The target is a response regulator transcription factor from Actinomycetes, or possibly one domain of it.

Target sequence: MSSREELTDRELSILRALQGPATQREIGAALFLSINTVKAYNKSLYRKLGVASRHDAVTAARELGLI

Starting nanobody binder, numbered sequentially along the chain: QVQLVESGGGLVQAGGSLRLSCAVSGRTSGTAAVGWFRQAPGKEREFVATILWKSGLTLYADSVKGRFTISRDTAKNMVFLQMNSLKIEDTALYYCAVFLRGRGVRLYLPERYAYWGQGTQVTVSS

Modelled complex:
């Protein structure tokens, strides 16, 4: 599917977690990732979506049909 | 399917303003975003701006931030590009295009857009 071709499974996992209240550190703990790794996924995710904030990333992802 | 018709192009002096319009018609229910792209002679098609249909969230190319504003009128199925402080390098054929749900995530890539207008020419002179 097109979203798999553009977002990795890990980027999708991060994106789903961004819908809730968890901090980057808490997301890392839940996914067994370092905070630096979470920051790298967020940077890649925001760049692919063309956004600069968590709120906008979730908004765009919902409208595009990813989540 | 979906038809797009651009209008509002023309000849304008550097520093001037133009407002482009894009009328979107046909089967529009799957539209996630409408974007503007431009193509100058001898160059590849370049992302300008896009707007998400439901939220109105906007994305801009760095080269136009602060000078161009994209907006939409959902009742009329129209998208607009207000272009201020125009520069000679803004000279191009301007296209609007429709991004459908499920087509991907990179709204700045022209190959992800499903339907295109025929374009309206913007020419900026010194």
């Amino acid at each position: 599917m097109s979203s798999r071709e553009e977002l990795t499974d890990r980027e999708l996992s991060i994106l789903r977690a961004l819908q809730g209240p968890a901090t980057q550190r808490e997301i890392g703990a839940a996914l067994f990732l370092s905070i630096n790794t979470v920051k790298a996924y967020n940077k890649s995710l925001y760049r692919k979506l063309g956004v600069a904030s968590r709120h906008d990333a979730v908004t765009a992802a919902r409208e595009l049909g990813l989540i | 399917q979906v038809q797009l018709v651009e209008s509002g192009g023309g000849l304008v002096q550097a520093g001037g303003s133009l407002r482009l319009s894009c009328a979107v018609s046909g089967r529009t229910s799957g539209t996630a975003a409408v974007g503007w792209f431009r193509q100058a002679p001898g160059k590849e098609r370049e992302f300008v701006a896009t707007i998400l249909w439901k939220s109105g969230l906007t994305l801009y190319a760095d080269s136009v931030k602060g000078r161009f504003t994209i907006s939409r009128d959902t009742a009329k199925n129209m998208v607009f590009l207000q272009m201020n402080s125009l520069k000679i390098e803004d000279t191009a054929l301007y296209y609007c295009a429709v991004f459908l749900r499920g087509r991907g995530v990179r709204l700045y890539l022209p190959e992800r857009y499903a339907y295109w207008g025929q374009g309206t020419q913007v020419t900026v002179s010194s």

All structures and binding outcomes here are computed, not measured.

## Candidate 1

What would you expect from mutating the binder's R to H at position 112, in CDR3?

Prediction: Expect roughly unchanged binding. R112 rests against the target's E6 and forms a salt bridge with it, while histidine offers a hydrogen bond instead. A full positive charge appears unnecessary here. The starting design stays.

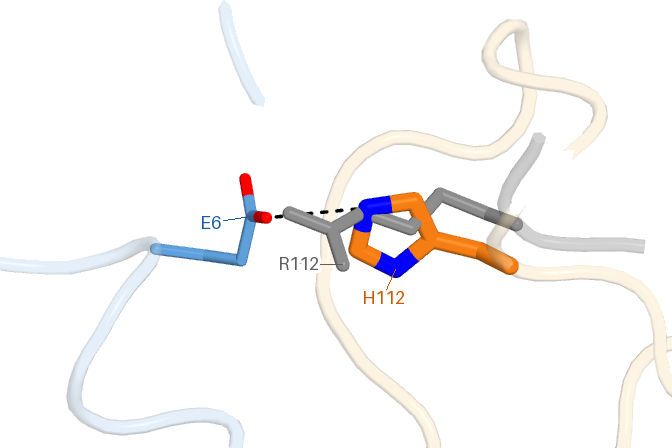
R to H at position 112 beside target E6, with the old side chain gray, the new one orange and target residues blue. Only one of the repeated predictions is pictured each time, with dashes for its possible hydrogen bonds; the text follows the consensus of the predictions, so the two can differ.

## Candidate 2

Would K to R at position 54, in CDR2, bind better or worse than the best design so far?

Prediction: Neither; about the same. Both residues lie against the target's E63 and hydrogen-bond to it through their backbone, so the swap preserves both charge and contacts. K54 stays.

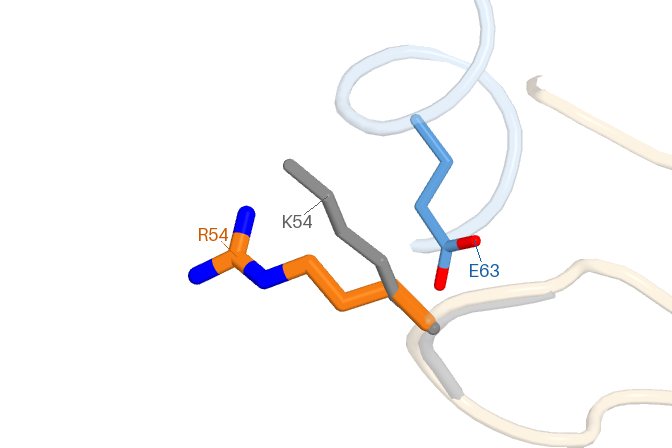
K to R at position 54, with target E63.

## Candidate 3

How does G to N at position 104, in CDR3, change binding?

Prediction: It erodes binding. G104 only grazes the target's E6 and L64, and with asparagine the binder has no reliably modelled placement. The contacts leave the loss unexplained, and the mutation is dropped.

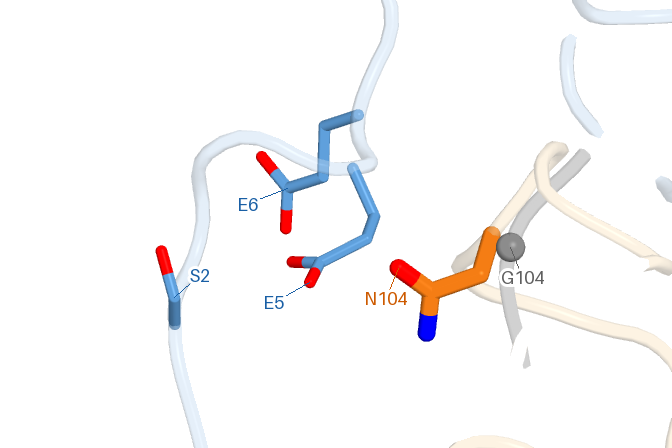
G to N at position 104, with target S2, E5 and E6.

## Candidate 4

What is the call on L to I at position 52, in CDR2: keep, cut or indifferent?

Prediction: Cut; binding worsens. Isoleucine touches the target's A60 and E63 just as leucine does, but the binder's K54 loses its backbone hydrogen bond to E63. New contacts from binder L57 to target A60 and binder R112 to target M1 do not compensate. Branching closer to the backbone may shift CDR2 against the target helix.

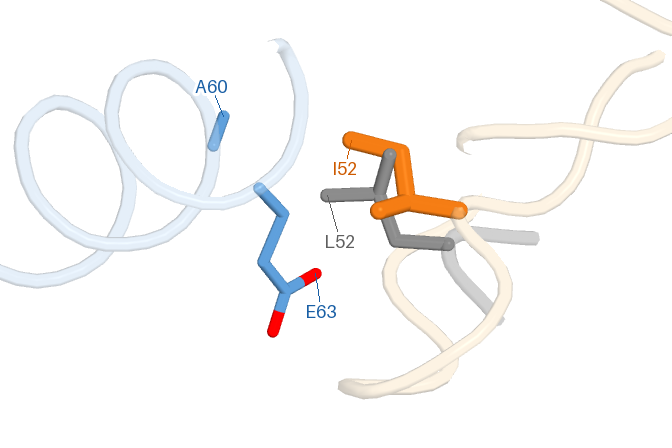
L to I at position 52, with target A60 and E63.

## Candidate 5

Could you tell me whether R to K at position 112 improves affinity?

Prediction: No, affinity is steady. Lysine keeps the salt bridge to the target's E6 but loses arginine's packing against it. As with histidine, a different polar partner for E6 seems sufficient. R112 stays.

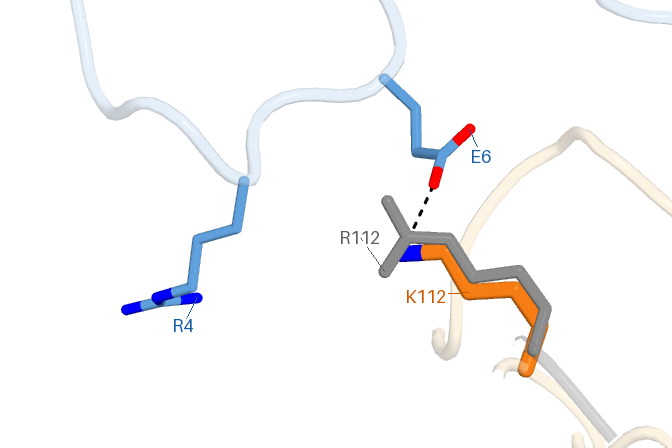
R to K at position 112, with target R4 and E6.

## Candidate 6

What would you expect from R to Y at position 103, in CDR3?

Prediction: Expect stronger binding, probably. Neither residue holds a steady contact with the target, so the contacts do not explain the gain. Removing a charge from this arginine-rich loop might help, but that is conjecture. The candidate with Y103 becomes the best design so far.

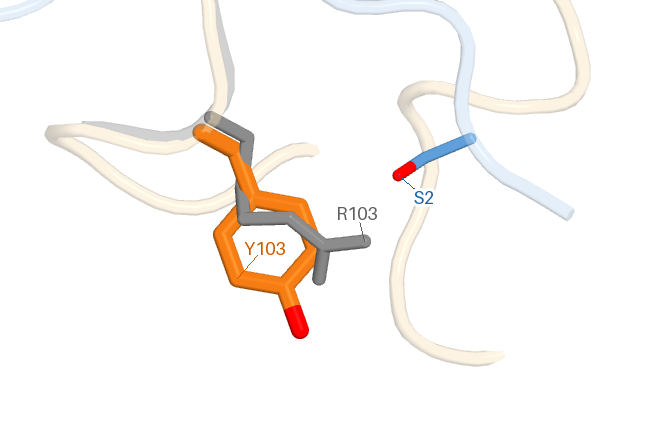
R to Y at position 103, with target S2.

## Candidate 7

Would L to D at position 57, in CDR2, bind better or worse than the best design so far?

Prediction: Far worse. L57 lies against the target's D56 and T59, whereas the aspartate variant cannot be placed with confidence. A likely reason is that it removes a hydrophobic contact and brings a negative charge next to the already negative D56. L57 stays.

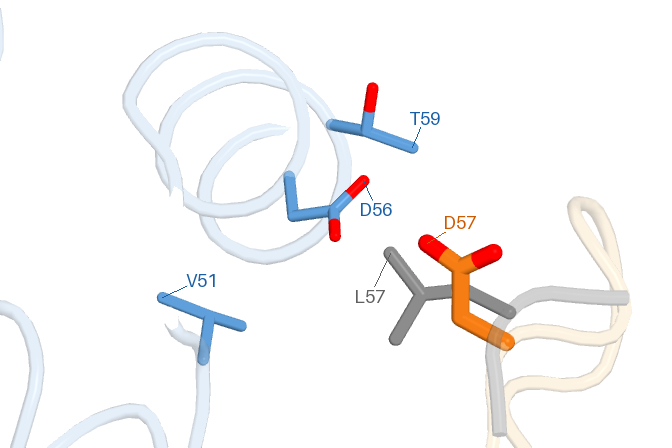
L to D at position 57, with target V51, D56 and T59.

## Candidate 8

How do G to R at position 104 and R to Y at position 106, both in CDR3, change binding?

Prediction: They erode it severely. Where glycine skims the target's L64, R104 presses against E6 and L66. Y106 gives up arginine's contact with the target's K48, along with the like-charge pairing, and instead touches and hydrogen-bonds to E6. These plausible-looking contacts do not account for the loss, and neither mutation can be blamed alone. Both are dropped.

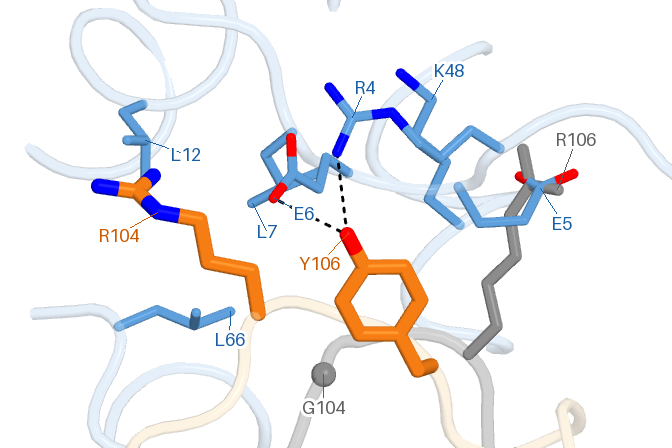
G to R at position 104 and R to Y at position 106, with target residues including E6, K48 and L66.

## Candidate 9

Keep, cut or indifferent: S to E at position 55, in CDR2, with E to Q at position 111, in CDR3?

Prediction: Cut; binding worsens. S55 hydrogen-bonds to the target's E63 through both backbone and side chain. Glutamate keeps only the backbone bond and settles against target T59 and E63, while the binder's L57 loses touch with T59. Position 111 has no lasting target contact either way. Repulsion between binder E55 and target E63 is plausible, though the pairing leaves the cause open.

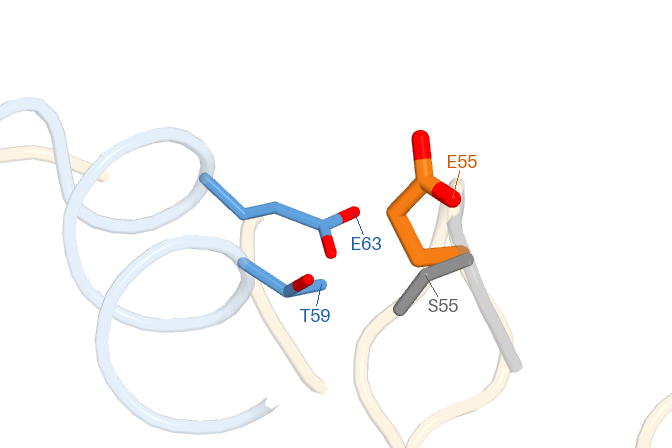
S to E at position 55, with target T59 and E63.

## Candidate 10

Does combining G to Y at position 104 with P to A at position 110, both in CDR3, improve affinity?

Prediction: Yes, affinity improves. Glycine hardly reaches the target's L64, whereas Y104 lies against E6. The binder's R101 also gains contact with target L64, and its R106 with target E6. Position 110 makes no steady contact before or after, though losing proline could alter the loop's shape. The credit belongs to the pair, and both mutations join Y103 in the best design so far.

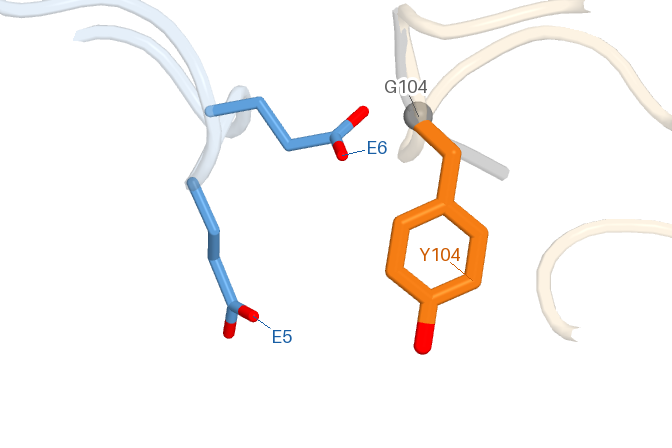
G to Y at position 104, with target E5 and E6.

## Candidate 11

What would you expect from L to P at position 59, in CDR2?

Prediction: Expect much weaker binding, likely. L59 rests on the target's G50, which proline scarcely reaches. Proline also restricts the backbone and lacks an amide hydrogen, so it may distort this part of the binder. The mutation is dropped.

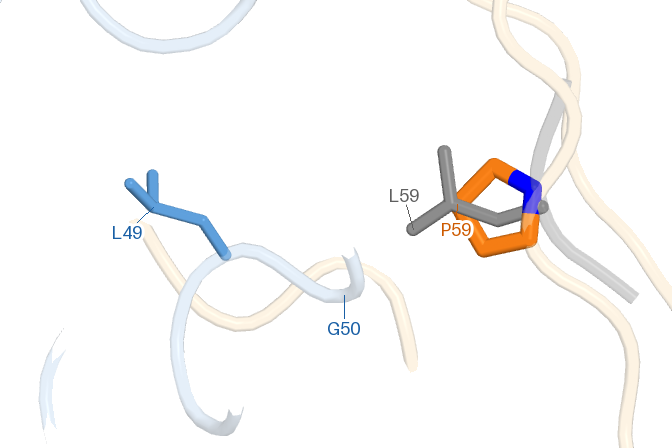
L to P at position 59, with target L49 and G50.

## Candidate 12

Would G to A at position 102 plus R to P at position 112, both in CDR3, bind better or worse than the best design so far?

Prediction: Far worse. G102 forms a backbone-to-backbone hydrogen bond with the target's L64, and R112 a salt bridge with E6. With both replaced, no dependable binding arrangement emerges. Alanine might hinder the close backbone approach, or proline might bend the loop while removing a partner for E6. The effects cannot be separated, and neither mutation is kept.

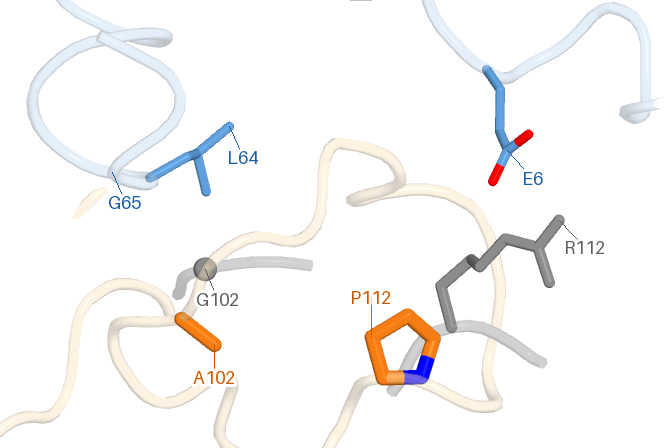
G to A at position 102 and R to P at position 112, with target E6, L64 and G65.

## Candidate 13

How does L to R at position 107, in CDR3, change binding?

Prediction: It boosts binding greatly. Leucine only brushes the target's L49 and L64. Arginine lies against L64 and hydrogen-bonds to the backbone of L49, at the end of a helix. The binder's L52 also gains contact with target L64, and its R101 with target G65. Arginine probably suits this spot because its long stem can cover a hydrophobic residue while its tip reaches a backbone carbonyl. R107 enters the best design so far.

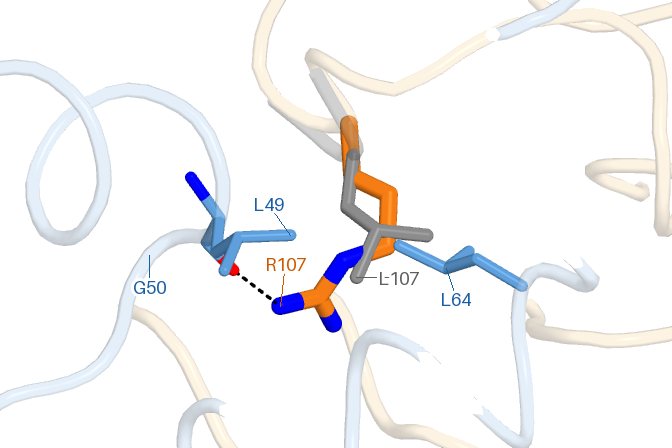
L to R at position 107, with target L49, G50 and L64.

## Candidate 14

Keep, cut or indifferent: L to H at position 59?

Prediction: Indifferent; binding is flat. Histidine sits on the target's G50 as leucine does. Taken with the proline result, this suggests that keeping the contact and a normal backbone matters more than having a hydrophobic side chain. L59 stays.

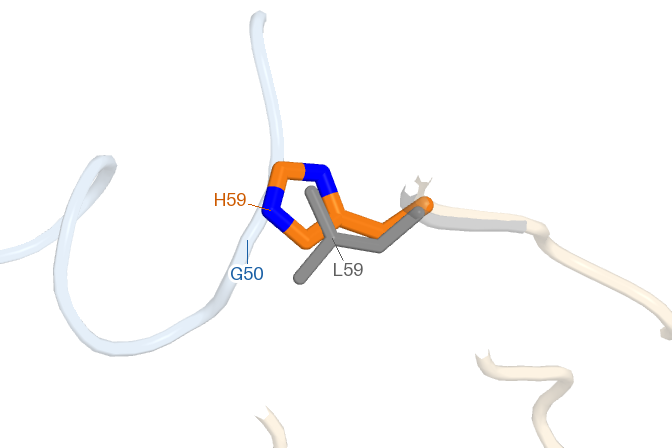
L to H at position 59, with target G50.

## Candidate 15

Could you tell me whether Y to S at position 103 improves affinity?

Prediction: No, affinity is steady. In the best design so far, Y103 has a backbone-to-backbone hydrogen bond with the target's S3, while serine makes only glancing contact with S3 and R4. Neither that bond nor the ring seems essential, so the earlier gain here may owe more to removing arginine. Y103 stays.

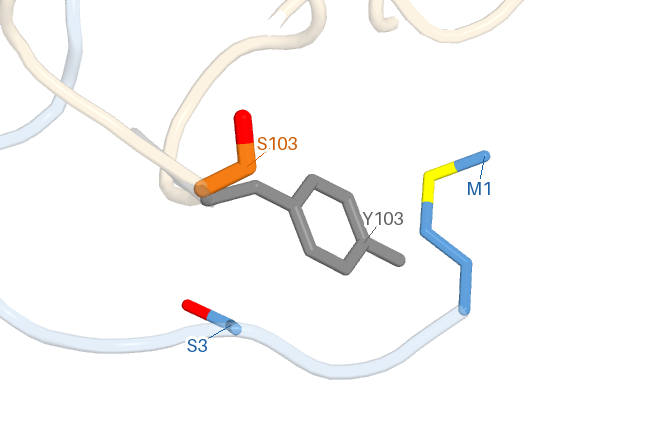
Y to S at position 103, with target M1 and S3.

## Candidate 16

What would you expect from L to T at position 59 together with R to K at position 112?

Prediction: Expect roughly unchanged binding. Threonine keeps the contact with the target's G50 and adds a hydrogen bond to its backbone. K112 still touches target E6, but without a salt bridge. Binder L57 also loses contact with target T59, and binder Y104 with target M1. Gains and losses may cancel, or each may be small. Neither mutation is adopted.

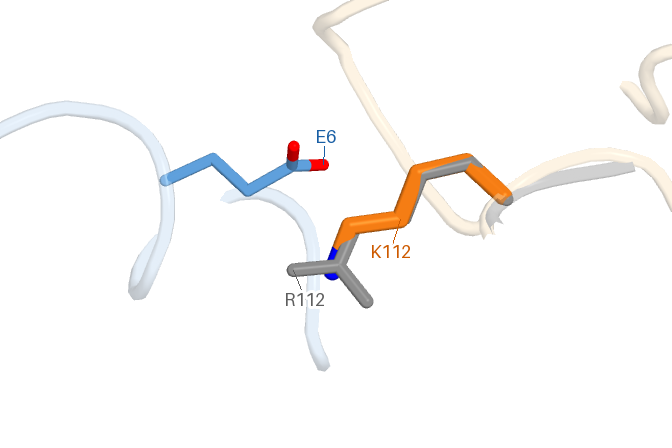
R to K at position 112, with target E6.

## Candidate 17

Would L to P at position 52 plus S to K at position 55, both in CDR2, bind better or worse than the best design so far?

Prediction: Far worse. L52 covers the target's A60, E63 and L64, and S55 hydrogen-bonds to E63. The variant's position on the target is uncertain, so its contacts cannot be read. Proline could disrupt the loop that grips this helix, but lysine may contribute too. Both are dropped.

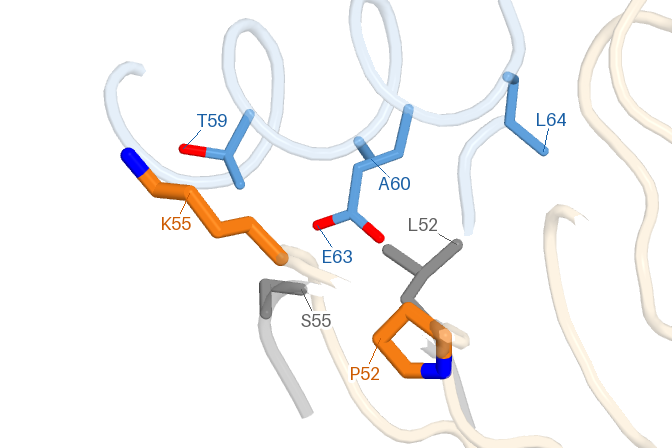
L to P at position 52 and S to K at position 55, laid onto the earlier design's pose, with target T59, A60, E63 and L64.

## Candidate 18

How does S to A at position 55 change binding?

Prediction: It leaves binding about as is. Alanine loses serine's side-chain hydrogen bond to the target's E63 but keeps the backbone one, and the binder's W53 adds its own backbone bond to E63. The hydroxyl seems dispensable when the backbone can hold this glutamate. S55 stays.

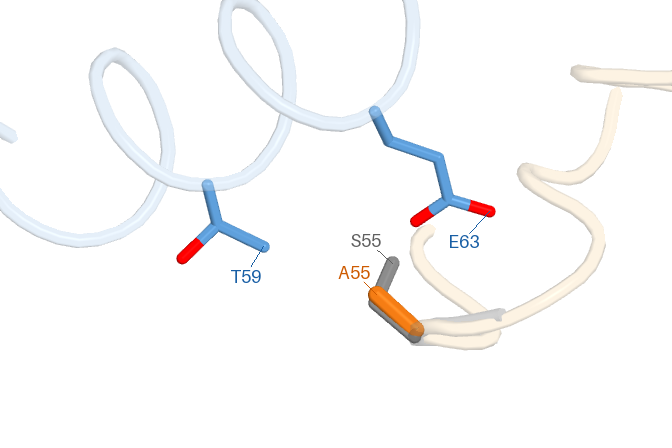
S to A at position 55, with target T59 and E63.

## What does this target want from a binder?

The best design overall is candidate 13, with R to Y at position 103, G to Y at position 104, L to R at position 107 and P to A at position 110. Its interface is confidently modelled, and it is predicted to bind far better than the starting design.

Final sequence: QVQLVESGGGLVQAGGSLRLSCAVSGRTSGTAAVGWFRQAPGKEREFVATILWKSGLTLYADSVKGRFTISRDTAKNMVFLQMNSLKIEDTALYYCAVFLRGYYVRRYLAERYAYWGQGTQVTVSS

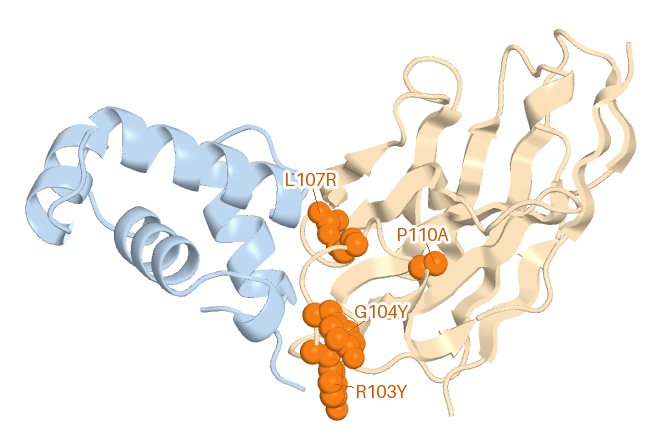
The whole final complex, with the target pale blue, the binder pale orange and the side chains that differ from the start as orange spheres.

In CDR3, the predictions most clearly favor arginine at position 107, spanning the target's L64 and L49 backbone. They favor Y104 against target M1 and E6, with the caveat that it appears only alongside A110; asparagine there fares worse, as does arginine paired with Y106. Position 103 seems to prefer uncharged tyrosine or serine, and position 112 accepts arginine, lysine or histidine beside target E6.

Other binder contacts look worth preserving, though none is tested alone. Hydrophobic V105 nestles among the target's L7, K48, L49 and L66, and both V105 and R106 hold target E6 through their backbones. A32 and F99 rest on target L64, whose backbone pairs with the binder's G102.

In CDR2, the predictions favor leucine at positions 52 and 57, against the target helix running from D56 to L64, and intact backbone hydrogen bonds to target E63. Position 54 takes lysine or arginine, position 55 a small serine or alanine, and position 59 leucine, histidine or probably threonine over target G50.

The predictions weigh against isoleucine at position 52, aspartate at position 57 and proline at position 59. On evidence from paired mutations only, they also discourage proline at position 52 or 112, alanine at position 102, and long charged side chains at position 55.